# Nanobody contacts with a DUF718 domain protein

The target is a DUF718 domain protein with the sequence: MTTTSTPKREEQRLAQIIRVKPEHIAEYVRIHNPIPEPIERRIRECNIIDYSIFHDPQTNLLFASFKYIGSDYQRDMERMRSDPETLKWWKVTDAMQESLNVNSQGSTDTSNAWWTPCREVFRQA

The starting nanobody, numbered sequentially along its chain, is: QVQLQESGGGLVQPGGSLRLSCAASGFTSGIDIMGWFRQAPGKEREFVAASYTIIGITNYADSVKGRFTISTDNAKNTVYLQMNSLNSGDTAVYYCAATDRFVGRARRPESYNYWGQGTQVTVSS

Modelled complex:
């Protein structure tokens, strides 16, 4: 029984923060408007949609928020980290950012997160 | 005055290789994307490959993926196209293109402000 036993995975909203270096703000904005096609494609392939990054000019924090619509987040993040074009992109964007985790080595560090995850405290649909 | 100078075209047997070069000069603000297009007689120009030159992200047409490799020398503002395993379908005039604006749509000819005069590649059968 049950081709119907596979409901759509409930959408998960994730949020993260990091600091952008002041001297790189203009270039950071320029290269995200819009991002390169291969990067956009990999993000979608890894089941990430509705992706926004906000910049607070008072603190230079970047706030990222996105929906994850896949069924295996860890596997999709491994697919992201294994993409050569994504690695080239992160090398550029990591150099523009300062992690709030002093022990992090960059976006590929699986032990010390480069972006700091934020706890969701409220959601209204 | 902005100029793009292609070189490296020629006559080659099926299964052979060629390496195209395109040198850019006259840009005052650096080059964000360099790419290659090709046009066979009676057909529209088609995308071959592009590089986001500073970050090294690459984009390939499906018909050349795995056979062609784009690379850049940013110090010389030069892009290369290594073409391996050539077949008769690769016969065309190959055009270098460039833009000094960061755009996410490197596959579209309309994204490019500057074009070279082209170099002939002929794969004899």
């Amino acid at each position: 029984m049950t081709t119907t036993s596979t409901p759509k995975r409930e959408e998960q909203r994730l949020a993260q923060i990091i600091r952008v270096k002041p001297e790189h703000i203009a270039e950071y904005v320029r290269i995200h408007n819009p991002i390169p096609e291969p990067i956009e494609r990999r993000i979608r392939e890894c089941n990430i949609i509705d992706y926004s990054i906000f910049h607070d000019p008072q603190t230079n924090l970047l706030f990222a928020s996105f929906k994850y619509i896949g069924s295996d987040y860890q596997r999709d993040m491994e697919r992201m980290r294994s993409d050569p074009e994504t690695l080239k992109w992160w090398k550029v964007t990591d150099a523009m950012q300062e992690s709030l985790n002093v022990n992090s080595q960059g976006s590929t560090d699986t032990s010390n997160a480069w972006w700091t995850p934020c706890r969701e405290v409220f959601r209204q649909a | 005055q902005v100029q793009l100078q292609e070189s490296g075209g020629g006559l080659v047997q099926p299964g052979g290789s060629l390496r195209l070069s395109c040198a850019a000069s006259g840009f005052t603000s650096g080059i964000d994307i360099m790419g290659w297009f090709r046009q066979a007689p009676g057909k529209e120009r088609e995308f071959v490959a592009a590089s986001y030159t500073i970050i090294g992200i690459t984009n390939y047409a499906d018909s050349v993926k795995g056979r062609f490799t784009i690379s850049t020398d940013n110090a010389k503002n030069t892009v290369y196209l290594q073409m391996n395993s050539l077949n008769s379908g690769d016969t065309a005039v190959y055009y270098c293109a460039a833009t000094d604006r960061f755009v996410g749509r490197a596959r579209r000819p309309e994204s490019y402000n500057y074009w070279g005069q082209g170099t002939q590649v002929t794969v004899s059968s």

Every structure and outcome described here comes from computational prediction, and none has been measured.

## CDR2 and CDR3 around target Pro36 and Glu37

The first round pairs the binder edits Ile57→Pro and Arg107→Leu, and is predicted to weaken binding greatly. In the starting design, Ile57 in CDR2 rests against target Pro36, Pro38, Ile39 and Trp89, while Arg107 in CDR3 lies against target Glu37, near the like charge of target Arg41. The variant cannot be placed reliably. Proline may distort CDR2 and leave the hydrophobic patch uncovered, but the effects of the two edits cannot be separated.

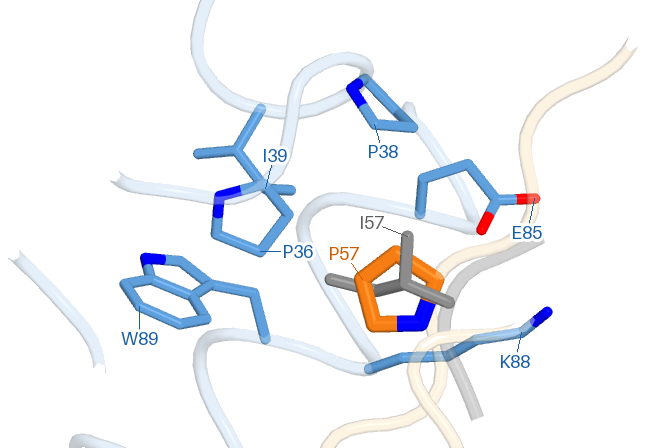
Ile57→Pro, with the old side chain gray, the new one orange, and target residues including Pro36, Pro38, Ile39 and Trp89 blue. Dashes in these pictures mark polar contacts in a single prediction; the text goes by what most predictions agree on, which may be fewer bonds.

Thr53→Val with Arg107→Asp ranks worse than the starting design, which remains the running best. Thr53 in CDR2 has no consistent contact with the target, and aspartate at 107 reverses the charge beside target Arg41. With no dependable model of the new complex, the contacts do not explain the loss.

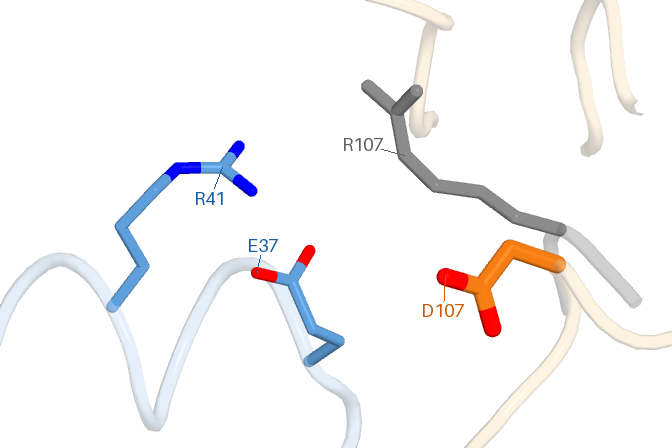
Arg107→Asp beside target Glu37 and Arg41.

Gly104→Phe, in CDR3, gives a far poorer predicted binder. The glycine's backbone hydrogen-bonds to that of target Glu37, whereas the variant finds no convincing position on the target. A rigid ring may be hard to accommodate where the two chains run so close.

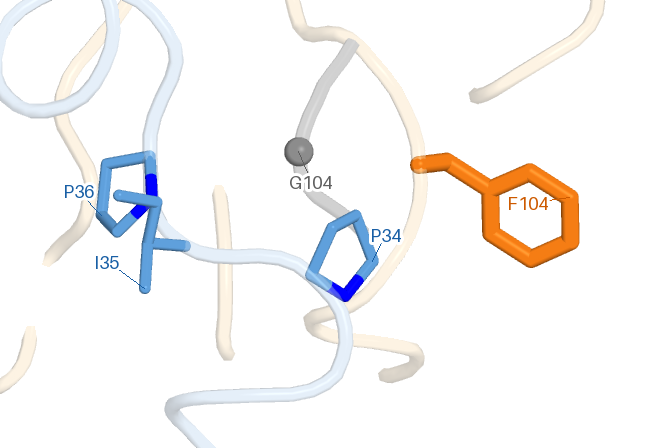
Gly104→Phe laid onto the earlier pose, with target Pro34, Ile35 and Pro36.

At the same position, Gly104→Arg is predicted to strengthen binding and becomes the running best. Arginine keeps the backbone hydrogen bond, lies along target Pro34 and Glu37, and forms a salt bridge with target Glu40. Its flexible stem and charged tip seem to suit this acidic edge of the site. The gain comes even though binder Asn59 loses its contacts with target Glu37 and Pro38, and binder Arg105 its packing against Glu37.

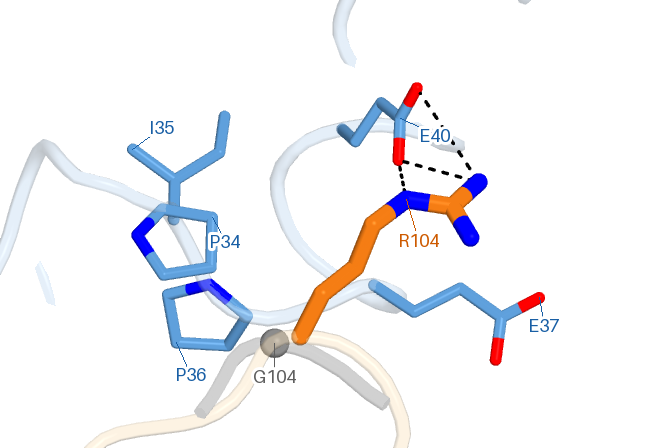
Gly104→Arg among target Pro34, Ile35, Pro36, Glu37 and Glu40.

Arg104→Tyr is expected to reduce affinity sharply. Tyrosine cannot reproduce the salt bridge to target Glu40, and the modelled complex becomes uncertain. Together with the phenylalanine result, this suggests that filling the space with an aromatic ring is no substitute for arginine's flexibility and charge.

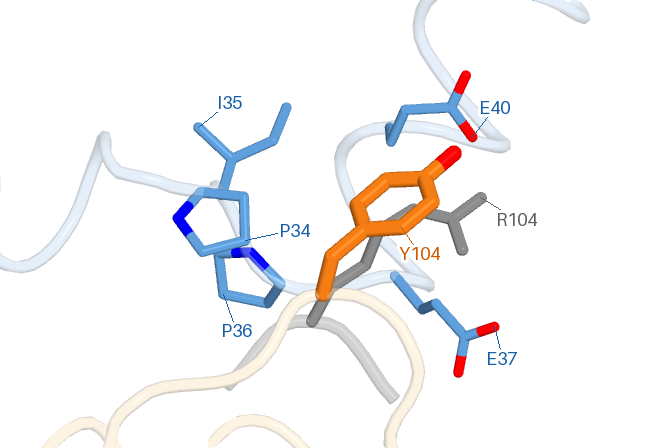
Arg104→Tyr near target Pro34, Glu37 and Glu40.

## The hydrophobic patch and its charged border

Ile55→Met and Phe102→Met together make a better predicted binder, and both are carried forward. In CDR2, Met55 retains isoleucine's contacts with target Trp89 and Val92 and also reaches target Pro36. In CDR3, Met102 meets target Ile31 and Pro36, as phenylalanine does in the preceding design. Unbranched, pliable side chains may follow this nonpolar surface more closely, although neither edit can be credited alone.

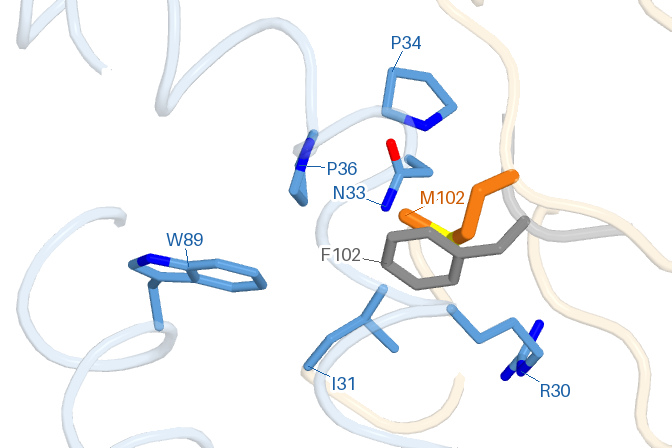
Phe102→Met with target Arg30, Ile31, Pro36 and Trp89 among the residues drawn.

The combination of Met102→Leu and Arg104→Phe ranks worse than the running best. Leu102 keeps target Ile31 but exchanges target Pro36 for Arg30, while Phe104 still touches target Pro34 and loses the salt bridge to Glu40. Either loss could be responsible, and a new hydrogen bond from binder Thr58 to target Glu85 apparently does not compensate.

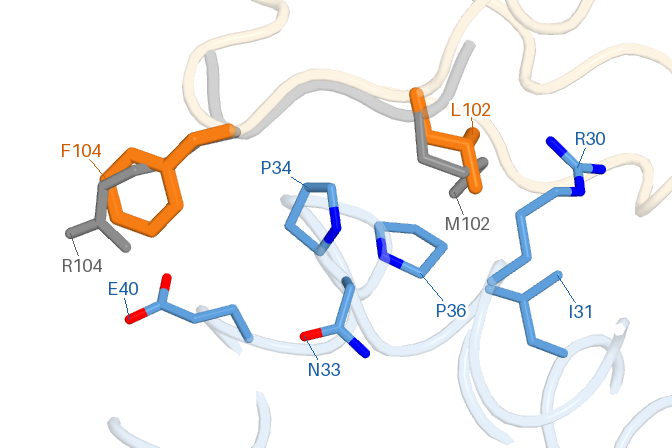
Met102→Leu and Arg104→Phe near target Arg30, Ile31, Pro34, Pro36 and Glu40.

Arg107→Asp, now made alone, is expected to enhance affinity and joins the running best. Aspartate makes no lasting contact with the target, but the positive charge near target Arg41 is gone, and binder Arg105 again settles against target Glu37. Relief of repulsion is the likely benefit. The result casts suspicion on Thr53→Val in the second round, though that pair was tested in a different background.

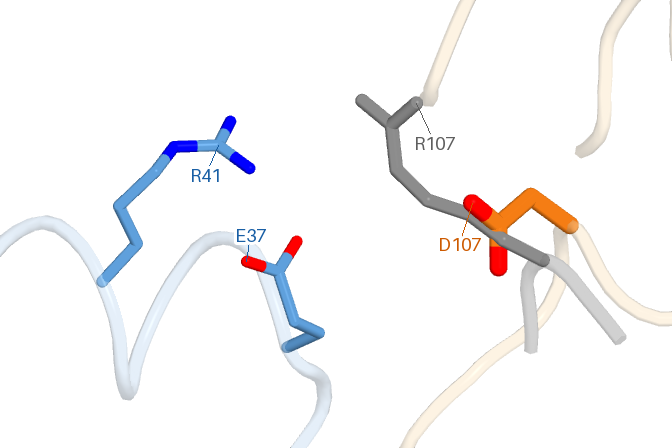
Arg107→Asp with target Glu37 and Arg41.

## CDR3 along the target's proline-rich stretch

Val103→Pro is predicted to weaken binding substantially. Valine only grazes target Pro34, Ile35 and Pro36, and proline grazes Pro34 alone, but the neighbouring residues are also affected. Binder Met102 leaves target Ile31, and binder Arg104 loses both its packing and its backbone hydrogen bond with target Glu37. Proline's constrained backbone probably reshapes the loop, at a cost that new contacts from binder Tyr52 and Asn59 do not repay.

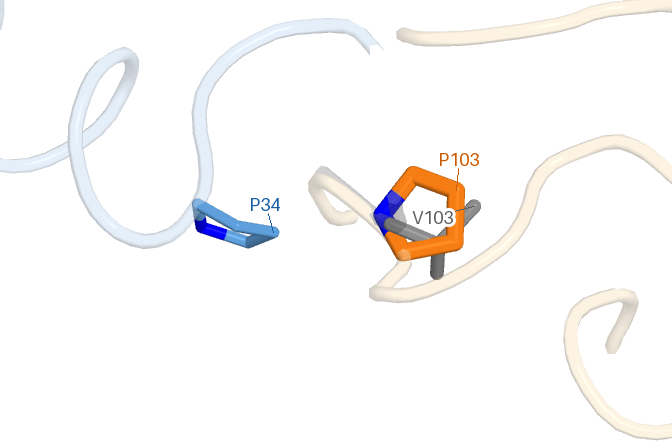
Val103→Pro next to target Pro34.

With Arg105→Lys, predicted binding is about the same, and arginine is retained. Lysine only brushes target Glu37, against which arginine packs. The preserved positive charge may be enough here, or the packing may simply contribute little.

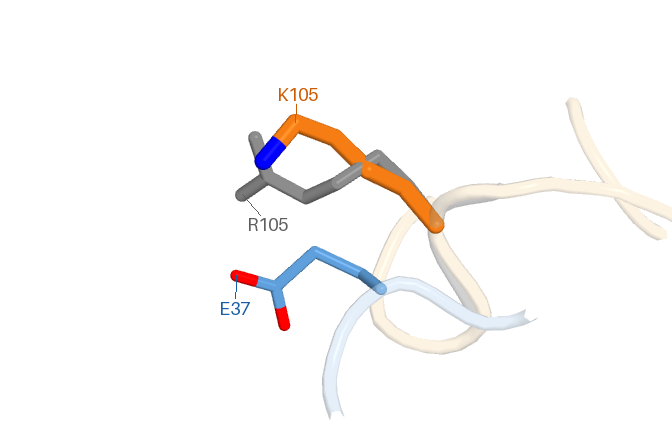
Arg105→Lys next to target Glu37.

## The surface from target Trp89 to Glu40

Ile57→His ranks far worse. Isoleucine occupies the nonpolar surface formed by target Pro36, Pro38, Ile39 and Trp89, and the histidine variant yields no trustworthy complex. A flat, polar ring is plausibly a mismatch in both shape and chemistry.

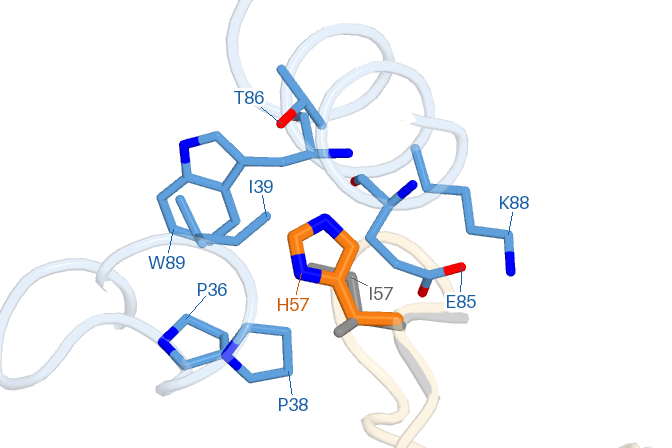
Ile57→His laid onto the earlier pose, near target Pro36, Pro38, Ile39 and Trp89.

Restoring two starting residues, Met55→Ile and Arg104→Gly, produces a much poorer predicted binder with no well-defined placement. Glycine removes the side chain that meets target Pro34, Glu37 and Glu40, and isoleucine may again fall short of target Pro36. Removing Arg104 also removes a positive charge near target Arg44, but any benefit appears to be outweighed. The share of each edit is unknown.

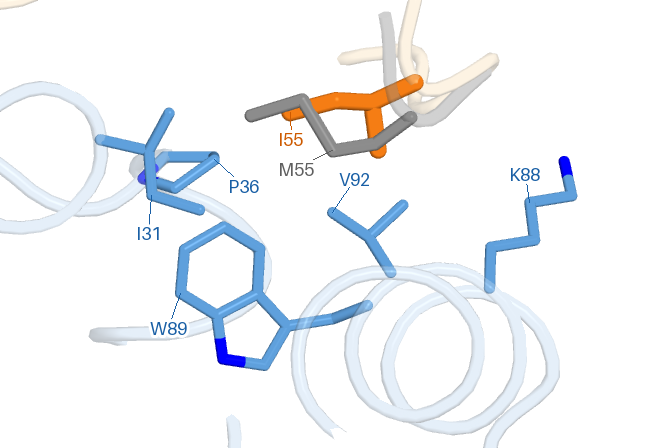
Met55→Ile among target Ile31, Pro36, Lys88, Trp89 and Val92.

Met55→Tyr is expected to reduce affinity markedly. Methionine spans target Pro36, Trp89 and Val92, whereas the tyrosine variant cannot be positioned with confidence. Since the site accommodates both isoleucine and methionine in earlier designs, it seems to prefer an aliphatic chain to a broad ring with a polar tip.

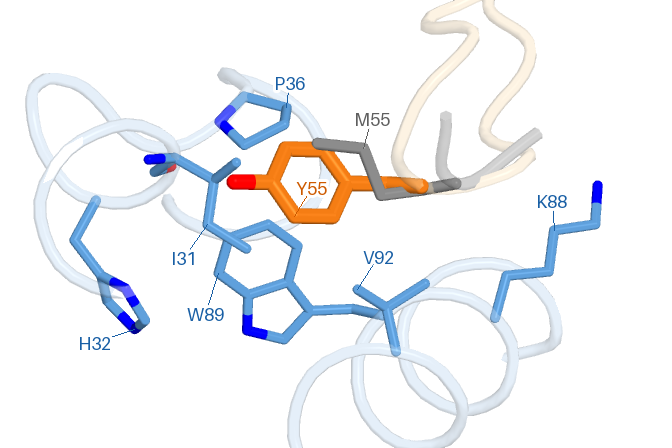
Met55→Tyr laid onto the earlier pose, near target Pro36, Trp89 and Val92.

Gly56→Glu leaves predicted binding essentially unchanged and is not adopted. Both residues hydrogen-bond to target Lys88 through their backbone, and the glutamate side chain adds no contact, which probably explains the tolerance at this CDR2 position.

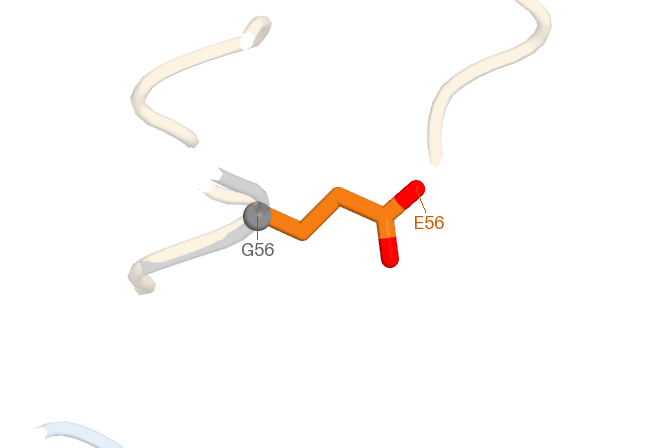
Gly56→Glu, with no target residue close enough to be drawn.

The isomeric edit Ile57→Leu is predicted to weaken binding. Leucine keeps target Pro36 and Ile39 but trades target Pro38 and Trp89 for Glu85 and Lys88. Moving the branch one carbon outward thus shifts packing from two rings to two charged residues, suggesting that shape matters here as well as hydrophobicity.

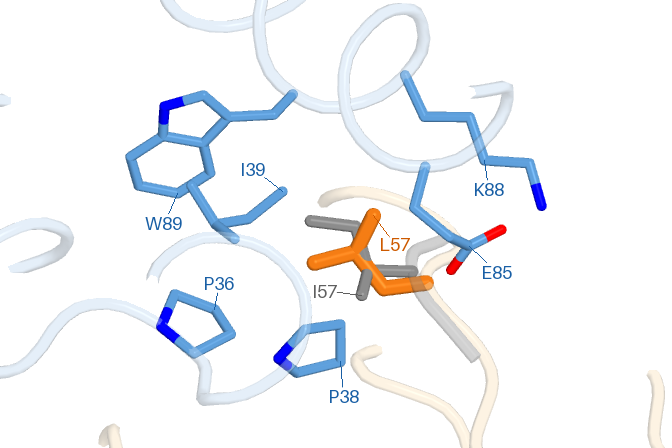
Ile57→Leu among target Pro36, Pro38, Ile39, Glu85, Lys88 and Trp89.

Tyr52→Pro with Arg105→Val ranks far below the running best. Before the edits, Tyr52 in CDR2 leans on target Pro36 and Arg105 on target Glu37; afterwards, no reliable arrangement emerges. Loss of the aromatic ring, strain from proline and loss of the positive charge could each contribute.

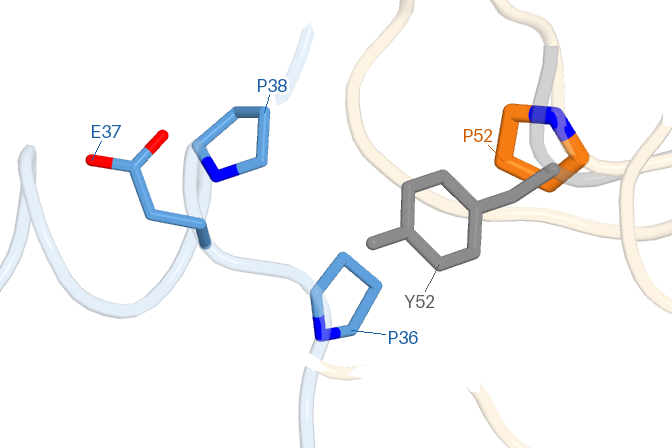
Tyr52→Pro laid onto the earlier pose, with target Pro36, Glu37 and Pro38.

The CDR3 pair Val103→Thr and Arg104→Gly is expected to reduce affinity greatly, and its complex is uncertain. Threonine adds a hydroxyl where valine skims target Pro34, Ile35 and Pro36, while glycine forfeits the salt bridge to target Glu40. The earlier gain from Gly104→Arg alone suggests that losing arginine accounts for at least part of the decline, but threonine's effect is not isolated.

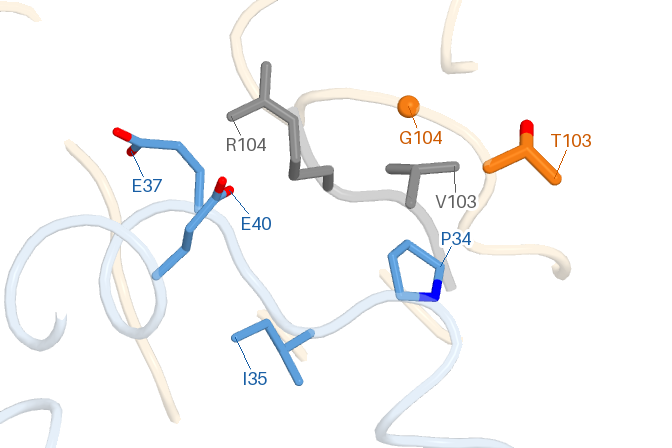
Arg104→Gly and Val103→Thr laid onto the earlier pose, with target Pro34, Ile35, Glu37 and Glu40.

## The interface as a whole

The best design carries Ile55→Met, Phe102→Met, Gly104→Arg and Arg107→Asp. It is a far better predicted binder than the starting nanobody, and its interface is modelled with confidence.

Its sequence is: QVQLQESGGGLVQPGGSLRLSCAASGFTSGIDIMGWFRQAPGKEREFVAASYTIMGITNYADSVKGRFTISTDNAKNTVYLQMNSLNSGDTAVYYCAATDRMVRRADRPESYNYWGQGTQVTVSS

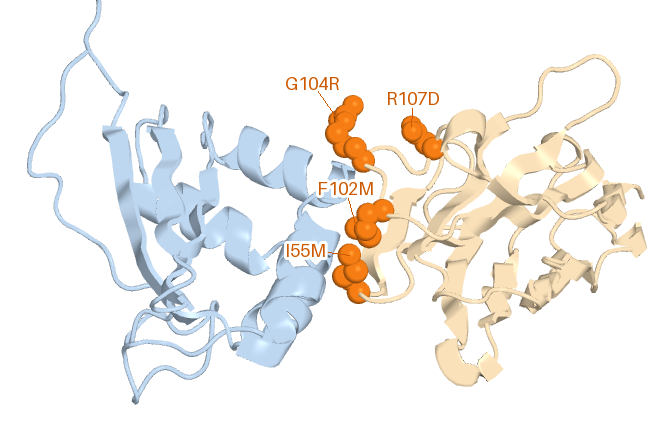
The whole final complex, with the target pale blue, the binder pale orange, and side chains that differ from the start as orange spheres.

The predictions favor a binder that surrounds target Pro36 with nonpolar contacts from Tyr52, Met55, Ile57 and Met102, extending onto target Ile31, Pro38, Ile39, Trp89 and Val92. Isoleucine is the best of the residues tried at 57, and the flexible methionines at 55 and 102 are favored as a pair. At the border, binder position 104 is best served by arginine, which reaches target Glu40 while its backbone bonds to target Glu37, and position 107 does better with aspartate than with a positive charge near target Arg41.

Binder Asp32 forms a salt bridge with target Arg30, and the backbones of binder Gly56 and Thr58 bond to target Lys88 and Glu85, although no round isolates the value of these bonds. Binder position 56 tolerates glutamate and 105 tolerates lysine. The predictions disfavor the aromatic rings tried at 55, 57 and 104, a return to glycine at 104, and proline in the contacting loops, most clearly at 103, where it is the only edit.